Scientist: The target is a response regulator transcription factor, possibly just one domain of it: MSNEFQELVGRLSEREQEVLGHLAHGDTYAAIARRMNVSPHTVDTYLRRIRGKTGARSRMHLLLLALSADGPRVTTGDSGASPVEPLRPPGTADPCGCHPG

The starting minibinder is: PFTADEKIEKILKMGAKITKEVIAAIKTGTNPEPAIEEMIDGSELGIKFLSQLIAENPNVDPKLVKKFKKFKKDRTKKAKVLKKKLKKLKNQ

Modelled complex:
């Protein structure tokens, strides 16, 4: 059971996982916004994305996801059997991380 | 990181909060369907998660195990009643 929750959490962005961590601590949405230095509307956006990616339909479901994510979760032994990163062309100097939609 | 005891306490507290909200929604007549759906979904998942957590952590405070057993029994009874009410509301 908790393996399914851990896998779903693995699909979330780092910011979305951070929101879940704050929910597990009992923070209000306003407190989460302050801790993450974002607007309350941005927290609402993160929560909508979490629900869409995980299928969570209840606050209990969000809490369970958050509590399953506590501790080191990204270790070897997942379903990904590829230990090597994709090839990159030499000479790409920019740290890549921006992809519009 | 949370201890097993802390996780159980947080889950039971959330369950109690949701139950209070369902009762309030039914009493005020303010569209209770979403609250009922949230309670049913959350109860099923919460019971599964707590059962596994307690099985994996035998040193959990026995008072919390007792609270879990009461939560499970209460949720099973309430889920039956609320599922019938939800069907009636949706079939109008």
């Amino acid at each position: 059971m908790s393996n399914e929750f851990q896998e779903l959490v693995g699909r979330l962005s780092e910011r979305e996982q951070e929101v879940l961590g704050h929910l597990a601590h009992g923070d209000t949405y306003a407190a989460i916004a302050r801790r993450m230095n974002v607007s309350p509307h941005t927290v609402d956006t993160y929560l909508r994305r979490i629900r869409g990616k995980t299928g969570a339909r209840s606050r209990m479901h969000l809490l369970l996801l958050a509590l399953s994510a506590d501790g080191p979760r990204v270790t070897t032994g997942d379903s990904g059997a590829s230990p090597v990163e994709p090839l990159r062309p030499p000479g790409t100097a920019d740290p890549c991380g921006c992809h519009p939609g | 990181p949370f201890t097993a005891d802390e996780k159980i306490e947080k889950i039971l507290k959330m369950g109690a909060k949701i139950t209070k909200e369902v009762i309030a929604a039914i009493k005020t007549g303010t569209n209770p369907e979403p609250a009922i759906e949230e309670m049913i979904d959350g109860s099923e998942l919460g019971i599964k998660f707590l059962s596994q957590l307690i099985a994996e952590n035998p040193n959990v405070d026995p008072k919390l195990v007792k609270k879990f057993k009461k939560f499970k029994k209460d949720r099973t009874k309430k889920a039956k009643v609320l599922k019938k009410k939800l069907k009636k509301l949706k079939n109008q």

All structures and mutation effects here are computed predictions, not measurements.

The first candidate is F2S+I18L+E21W+E38Q. The binder's Phe2 rests on target Ala24, His25 and Leu67, and Ile18 grazes target Arg59 and Met60. Glu21 and Glu38 both form salt bridges with that arginine. What happens?

Colleague: Predicted binding is greatly reduced, and the binder repositions. Ser2 and Trp21 make no lasting contact, Leu18 meets target Met60, and Gln38 merely leans on target Arg59. Losing the charge pairing probably contributes.

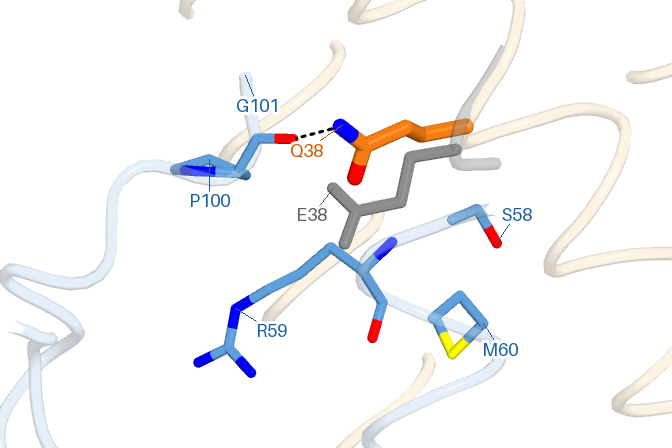
E38Q near target Ser58, Arg59 and Met60, with the old side chain gray, the new one orange and target residues blue. The close-ups each come from a single predicted structure, whose polar contacts are dashed; the description keeps to bonds found in a majority of the models.

Scientist: What about F2R+K7Y+M14V+F49W? Besides Phe2, this replaces Lys7, which hydrogen-bonds to the target's Leu67 backbone and pairs with its Asp70. Met14 lies against target Arg59, Met60 and Leu63, and Phe49 against target Phe5 and Leu64.

Colleague: It is predicted to bind far more weakly, in an altered position. Arg2 pairs with target Asp70, but Tyr7 loses the backbone bond to Leu67. Val14 leaves target Arg59 and Met60, perhaps being too short, and Trp49 keeps only Leu64.

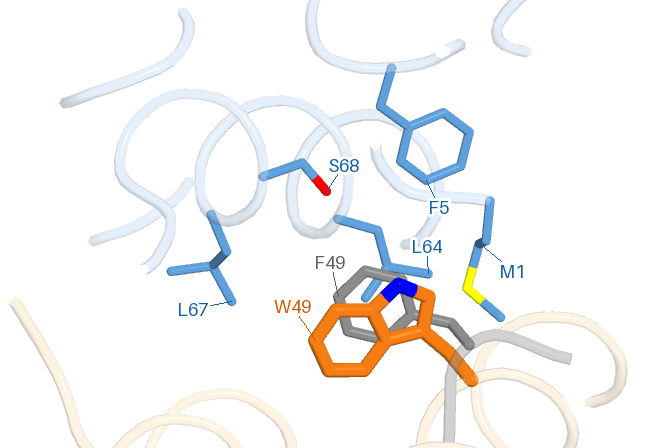
F49W with target Phe5, Leu64 and Leu67.

Scientist: And F2Y+G15Q+L45A+F49M? Along with both phenylalanines, it changes Gly15, which skims target Met60, and Leu45, which touches target His61.

Colleague: Predicted binding is reduced. Tyr2 hydrogen-bonds to the target backbone at Ala24 and His25, Gln15 meets Met60, and Ala45 and Met49 keep their partners. However, Lys7 and Gln52 each lose a bond to the target backbone, so the smaller side chains may seat the binder less well.

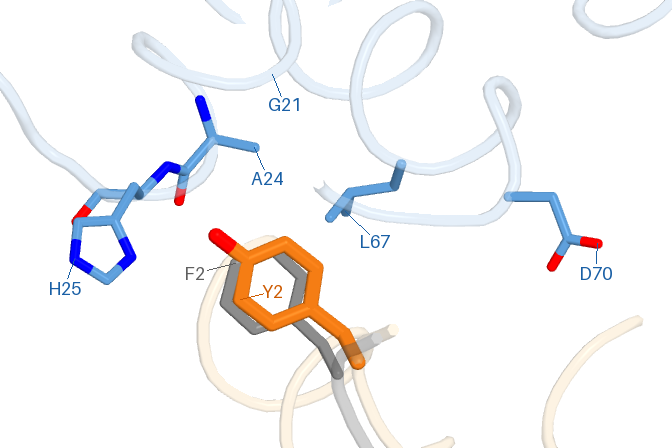
F2Y with target Ala24, His25 and Leu67.

Scientist: Next is K17Q+I18L+D41N+Q52E. Lys17 sits near the target's similarly charged Arg59, with Ile18 close by. Asp41 bonds to target Arg57 and Ser58, and Gln52 to target Met1 and Ser2.

Colleague: Predicted binding is improved, and this becomes the template. Gln17 and Asn41 have no lasting contacts, Leu18 remains peripheral, and Glu52 just rests on target Met1. Relief of the repulsion with Arg59 may outweigh the lost bonds, though no mutation is isolated.

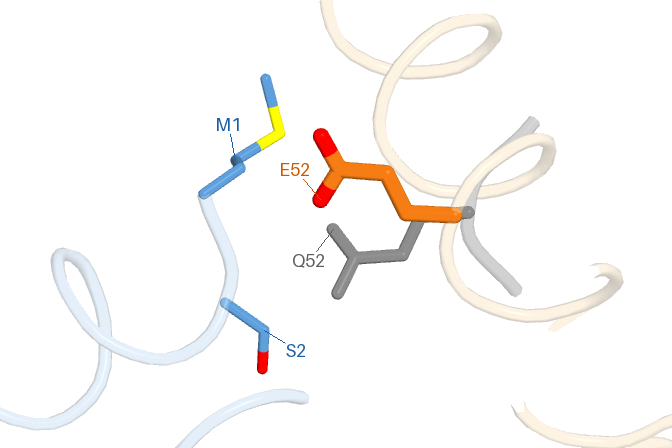
Q52E with target Met1 and Ser2.

Scientist: How does P1V+K7A+G42M+E52R fare? Pro1 brushes target Asp70, Lys7 bonds to target Leu67, Gly42 skims target Ser58 and Met60, and Glu52 touches target Met1.

Colleague: It is predicted to destabilize the complex severely. Val1 gains a backbone bond to target Asp70 and Arg52 stays on Met1, but Ala7 cannot supply lysine's hydrogen bond. Met42 presses on target Met60, possibly causing the displacement that separates Glu38 from target Arg59.

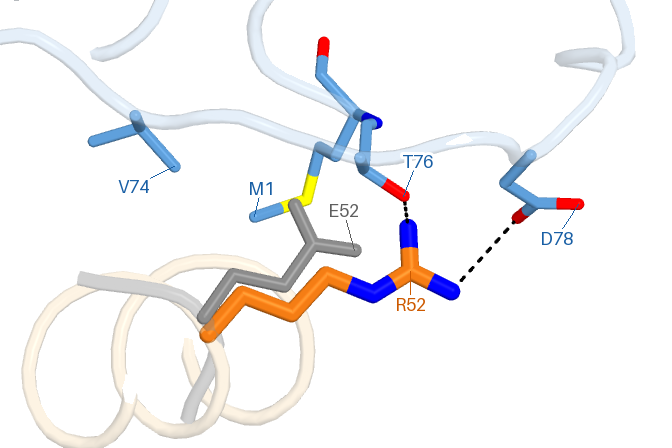
E52R with target Met1.

Scientist: Consider P1S+P32S+F49W+N59D. Pro1 is peripheral, the binder's Pro32 and Asn59 have no lasting target contact, and Phe49 touches target Met1, Ser2, Phe5 and Leu64.

Colleague: This is predicted to bind more tightly and becomes the template. Trp49 now reaches target Leu67 and hydrogen-bonds to Ser68, while the other new residues make little or no contact. Its larger ring and NH donor are the likeliest explanation. The same mutation lacked that reach in the second candidate, so context seems to matter.

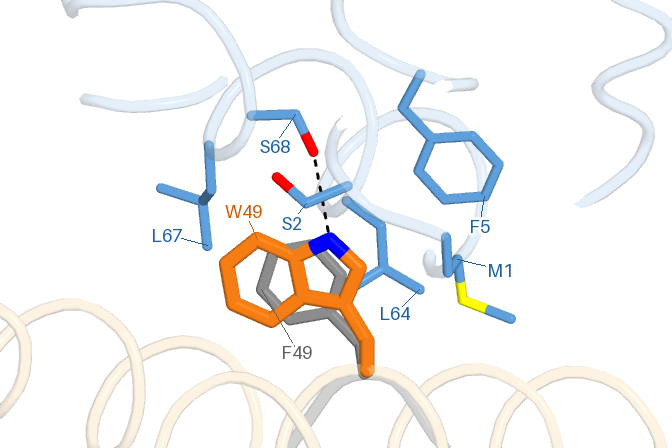
F49W with target Phe5, Leu64, Leu67 and Ser68.

Scientist: What of F2L+I11V+G15A+L18M? Phe2 covers target Ala24, His25 and Leu67, and Ile11 nestles against target Met60, Leu64 and Leu67. Gly15 and Leu18 graze that methionine.

Colleague: Predicted binding is reduced. Met18 meets target Met60 and Ala15 still skims it, but Leu2 and Val11 both lose target Leu67. Smaller side chains probably leave that hydrophobic surface underfilled.

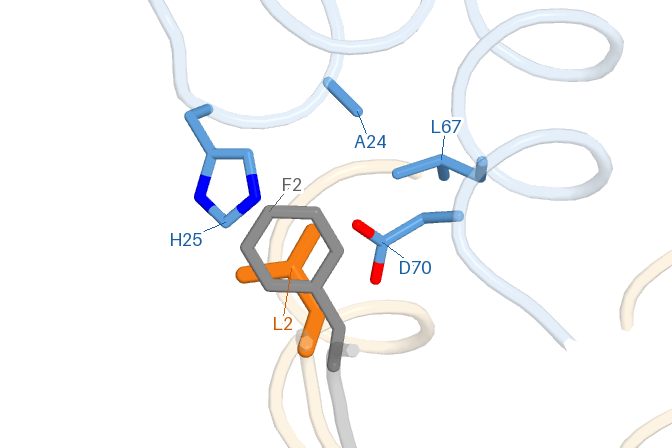
F2L with target Ala24, His25, Leu67 and Asp70.

Scientist: Then K7E+I11W+E21D+G42A. Lys7 bonds to target Leu67, Ile11 fills the adjoining hydrophobic patch, Glu21 pairs with target Arg59, and Gly42 faces target Met60.

Colleague: Predicted binding falls sharply, with no reliable placement of the binder. Any reason is conjecture, but glutamate cannot donate lysine's hydrogen bond, and tryptophan may overfill the patch.

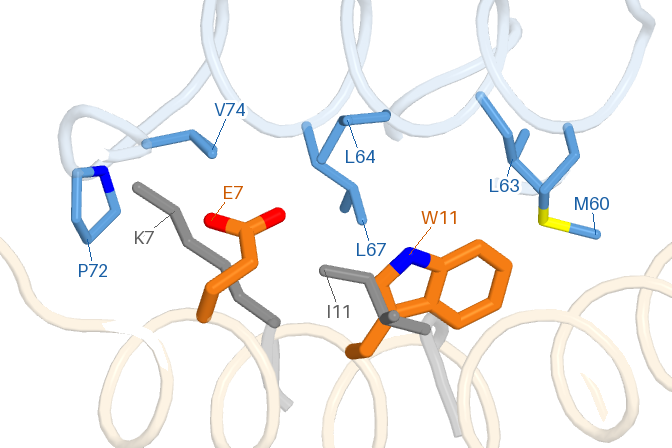
I11W and K7E with target Met60, Leu64 and Leu67.

Scientist: And I11E+E38K+G42Q+K48Y? Ile11 and Gly42 flank target Met60, Glu38 pairs with target Arg59, and Lys48 rests on target Met1.

Colleague: Predicted binding is again greatly reduced, and the binder's position is uncertain. Plausibly, Glu11 puts a charge into a hydrophobic site while Lys38 repels the target's arginine.

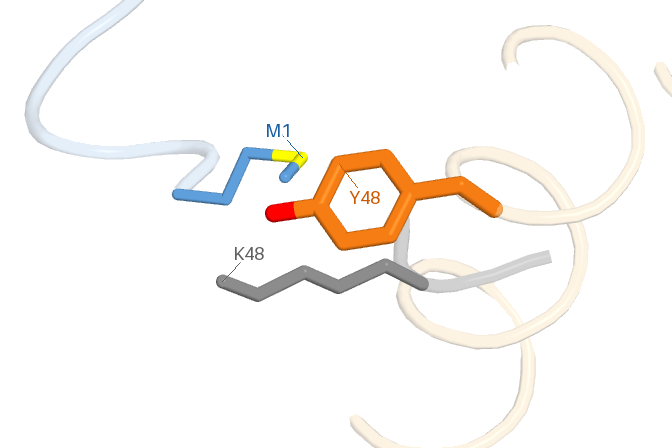
K48Y with target Met1.

Scientist: Now S1P+M14F+W49F+D74N. Ser1 brushes target Asp70, Met14 touches target Arg59, Met60 and Leu63, and Trp49 bonds to target Ser68. The binder's Asp74 has no lasting contact.

Colleague: It is predicted to bind more weakly. Phe14 keeps the same partners, and Pro1 and Asn74 add nothing. Phe49 loses target Leu67 and the Ser68 hydrogen bond, which supports tryptophan's value without proving it.

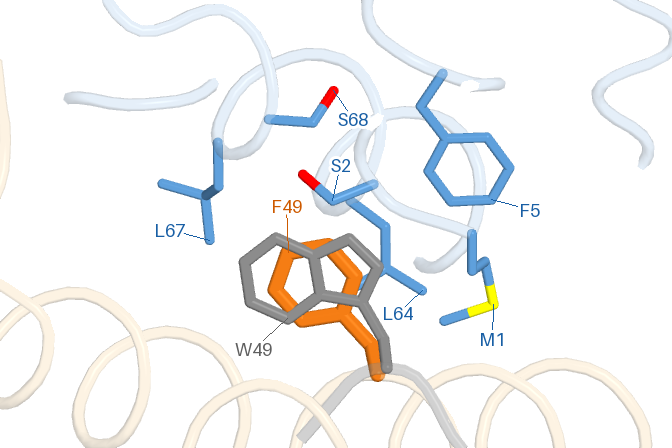
W49F with target Phe5, Leu64, Leu67 and Ser68.

Scientist: What does K7V+G42A+L45F+E52F do? Lys7 bonds to target Leu67, Gly42 skims target Met60, Leu45 touches target Met1 and His61, and Glu52 grazes target Met1 and Ser2.

Colleague: It is predicted to destabilize the complex strongly. Val7 loses the hydrogen bond. In the target, Ala42 meets Met60, Phe45 trades Met1 for Leu64, and Phe52 finds Pro90. Added bulk may explain why the binder moves and Ile11 and Trp49 lose target Leu67.

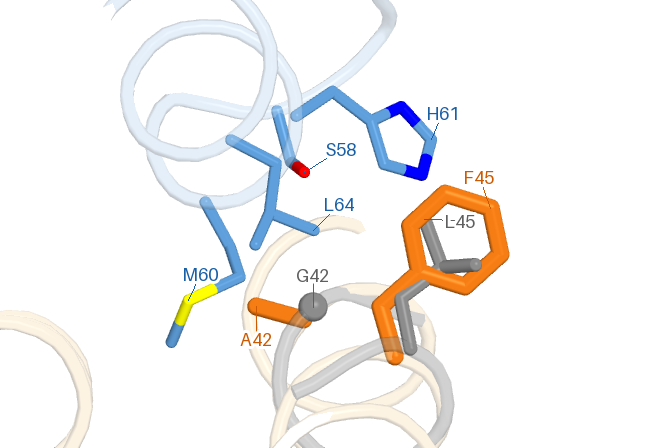
L45F and G42A with target Met60, His61 and Leu64.

Scientist: How about K7D+M14L+K48H+E52Q? Lys7 holds the target's Leu67 backbone, Met14 lies by its Met60, and Lys48 and Glu52 border its Met1.

Colleague: The predicted loss of binding is large. Leu14 keeps its partners and Gln52 stays marginal, but His48 leaves target Met1. Asp7 loses the backbone bond, which may loosen the neighboring site, where Trp49 parts from target Ser68.

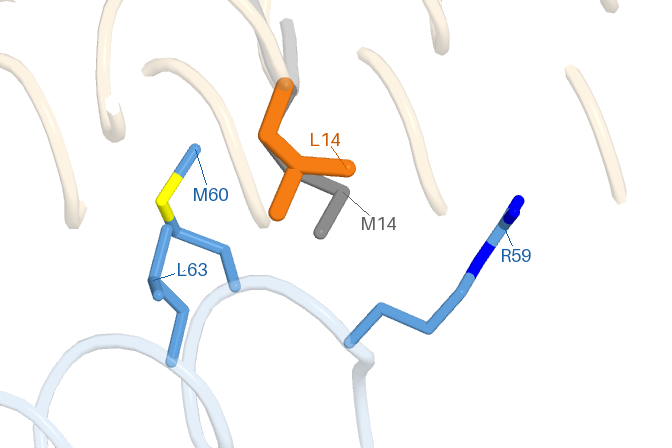
M14L with target Arg59, Met60 and Leu63.

Scientist: And F2Y+K7V+K48Q+E52D? Phe2 and Lys7 share target Leu67, while Lys48 and Glu52 sit by target Met1.

Colleague: This is predicted to bind much more weakly, with the binder displaced. Tyr2 loses target His25, Gln48 loses Met1, and Asp52 only grazes it. Once more, the backbone bond at position 7 disappears along with Trp49's bond to target Ser68, suggesting they are linked.

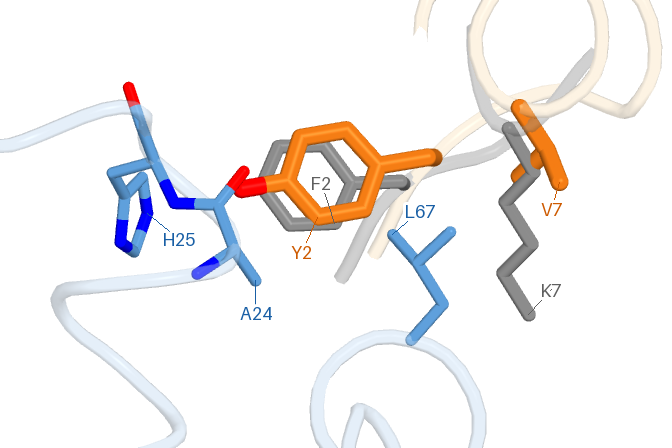
F2Y and K7V with target Ala24, His25 and Leu67.

Scientist: Take I11D+L18W+K48L+W49F. Ile11 and Trp49 share target Leu64 and Leu67, Leu18 grazes target Arg59 and Met60, and Lys48 touches target Met1.

Colleague: Predicted binding drops steeply, and no dependable arrangement emerges. As with glutamate earlier, an acid at position 11 probably suits its hydrophobic surroundings poorly.

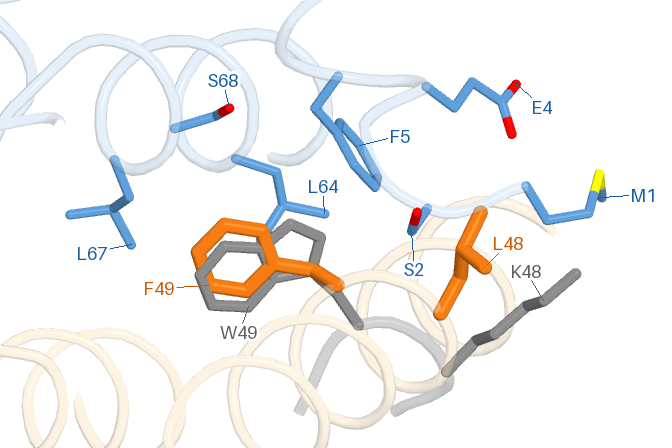
W49F and K48L with target Met1, Phe5, Leu64 and Ser68.

Scientist: What about F2N+G15A+E21Q+K48M? Phe2 covers target Ala24, His25 and Leu67, Gly15 skims target Met60, Glu21 pairs with target Arg59, and Lys48 touches target Met1.

Colleague: Predicted binding is essentially unchanged, so the template stays. Asn2 hydrogen-bonds to target Asp70 and the Ala24 backbone, and Gln21 to target Arg59. Ala15 and Met48 keep the old contacts. The new polar bonds may compensate for the lost ring and salt bridge.

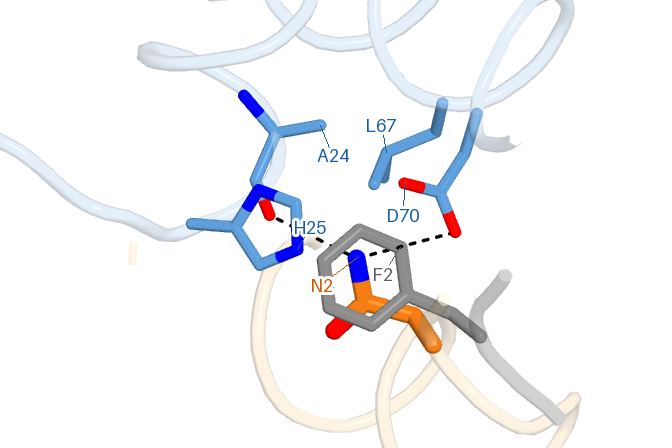
F2N with target Ala24, His25, Leu67 and Asp70.

Scientist: Next, K7R+K10R+G15I+E52Y. Lys7 and Lys10 bond to the target backbone at Leu67 and Ala24, respectively. Gly15 skims target Met60, and Glu52 grazes target Met1 and Ser2.

Colleague: Predicted binding is greatly reduced, even though both arginines keep those bonds. Tyr52 makes no lasting contact. Ile15 pushes against target Met60 and may force the repositioning that breaks Glu38's salt bridge and Trp49's hydrogen bond.

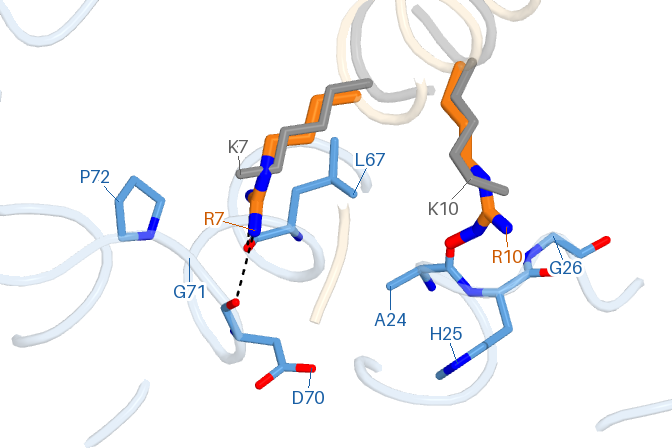
K10R and K7R with target Ala24, His25 and Leu67.

Scientist: And S1P+K7I+I11M+L45I? Ser1 brushes target Asp70, Lys7 and Ile11 share target Leu67, and Leu45 touches target Met1 and His61.

Colleague: It is predicted to destabilize the complex considerably. Pro1 stays peripheral and Met11 adds target Leu63, but Ile45 loses Met1. Ile7 cannot make the backbone bond, and Trp49 loses target Leu67 and its Ser68 bond. Those losses probably outweigh the extra packing.

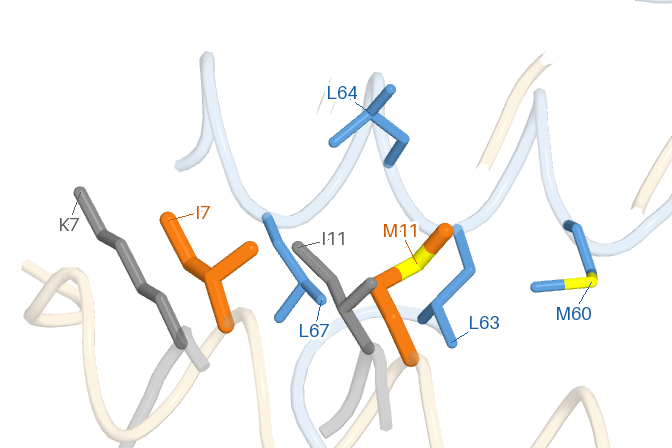
I11M and K7I with target Met60, Leu63, Leu64 and Leu67.

Scientist: Which design comes out best overall?

Colleague: The sixth candidate, which carries K17Q+I18L+D41N+Q52E and P1S+P32S+F49W+N59D. It is predicted to bind more tightly than the start, with a confidently modelled interface: SFTADEKIEKILKMGAQLTKEVIAAIKTGTNSEPAIEEMINGSELGIKWLSELIAENPDVDPKLVKKFKKFKKDRTKKAKVLKKKLKKLKNQ

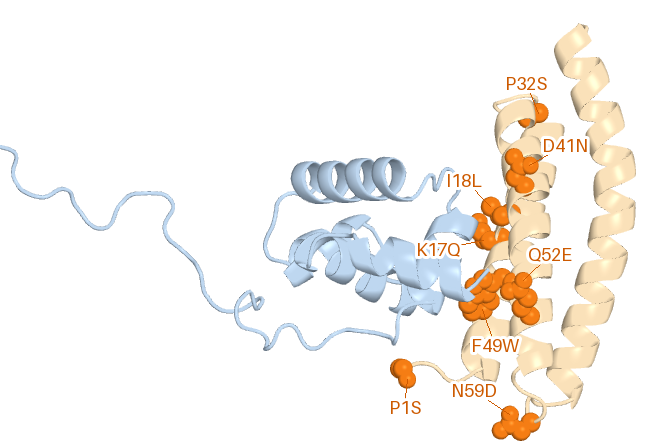
The final complex, with the target pale blue, the binder pale orange and side chains that differ from the start as orange spheres.

Scientist: So what does this target want from a binder?

Colleague: Mutations always came in groups, so individual preferences are inferred. The predictions favor hydrophobic coverage of the target's Met60, Leu63, Leu64 and Leu67 by Ile11, Met14 and Trp49, with the tryptophan also bonding to target Ser68. Leu45 covers target Met1 and His61.

Around that core, they favor Lys7 and Lys10 bonding to the target backbone. Every candidate replacing Lys7 has much weaker predicted binding, even with arginine. Target Arg59 is best met by Glu38 and an acid or amide at position 21, with no positive charge at 17. Position 2 accommodates phenylalanine or a hydrogen-bonding asparagine, and position 48 lysine or methionine.

The predictions argue against charge or a different size at position 11, anything larger than alanine at 15, and replacing Gly42, where the binder passes close to the target's Met60.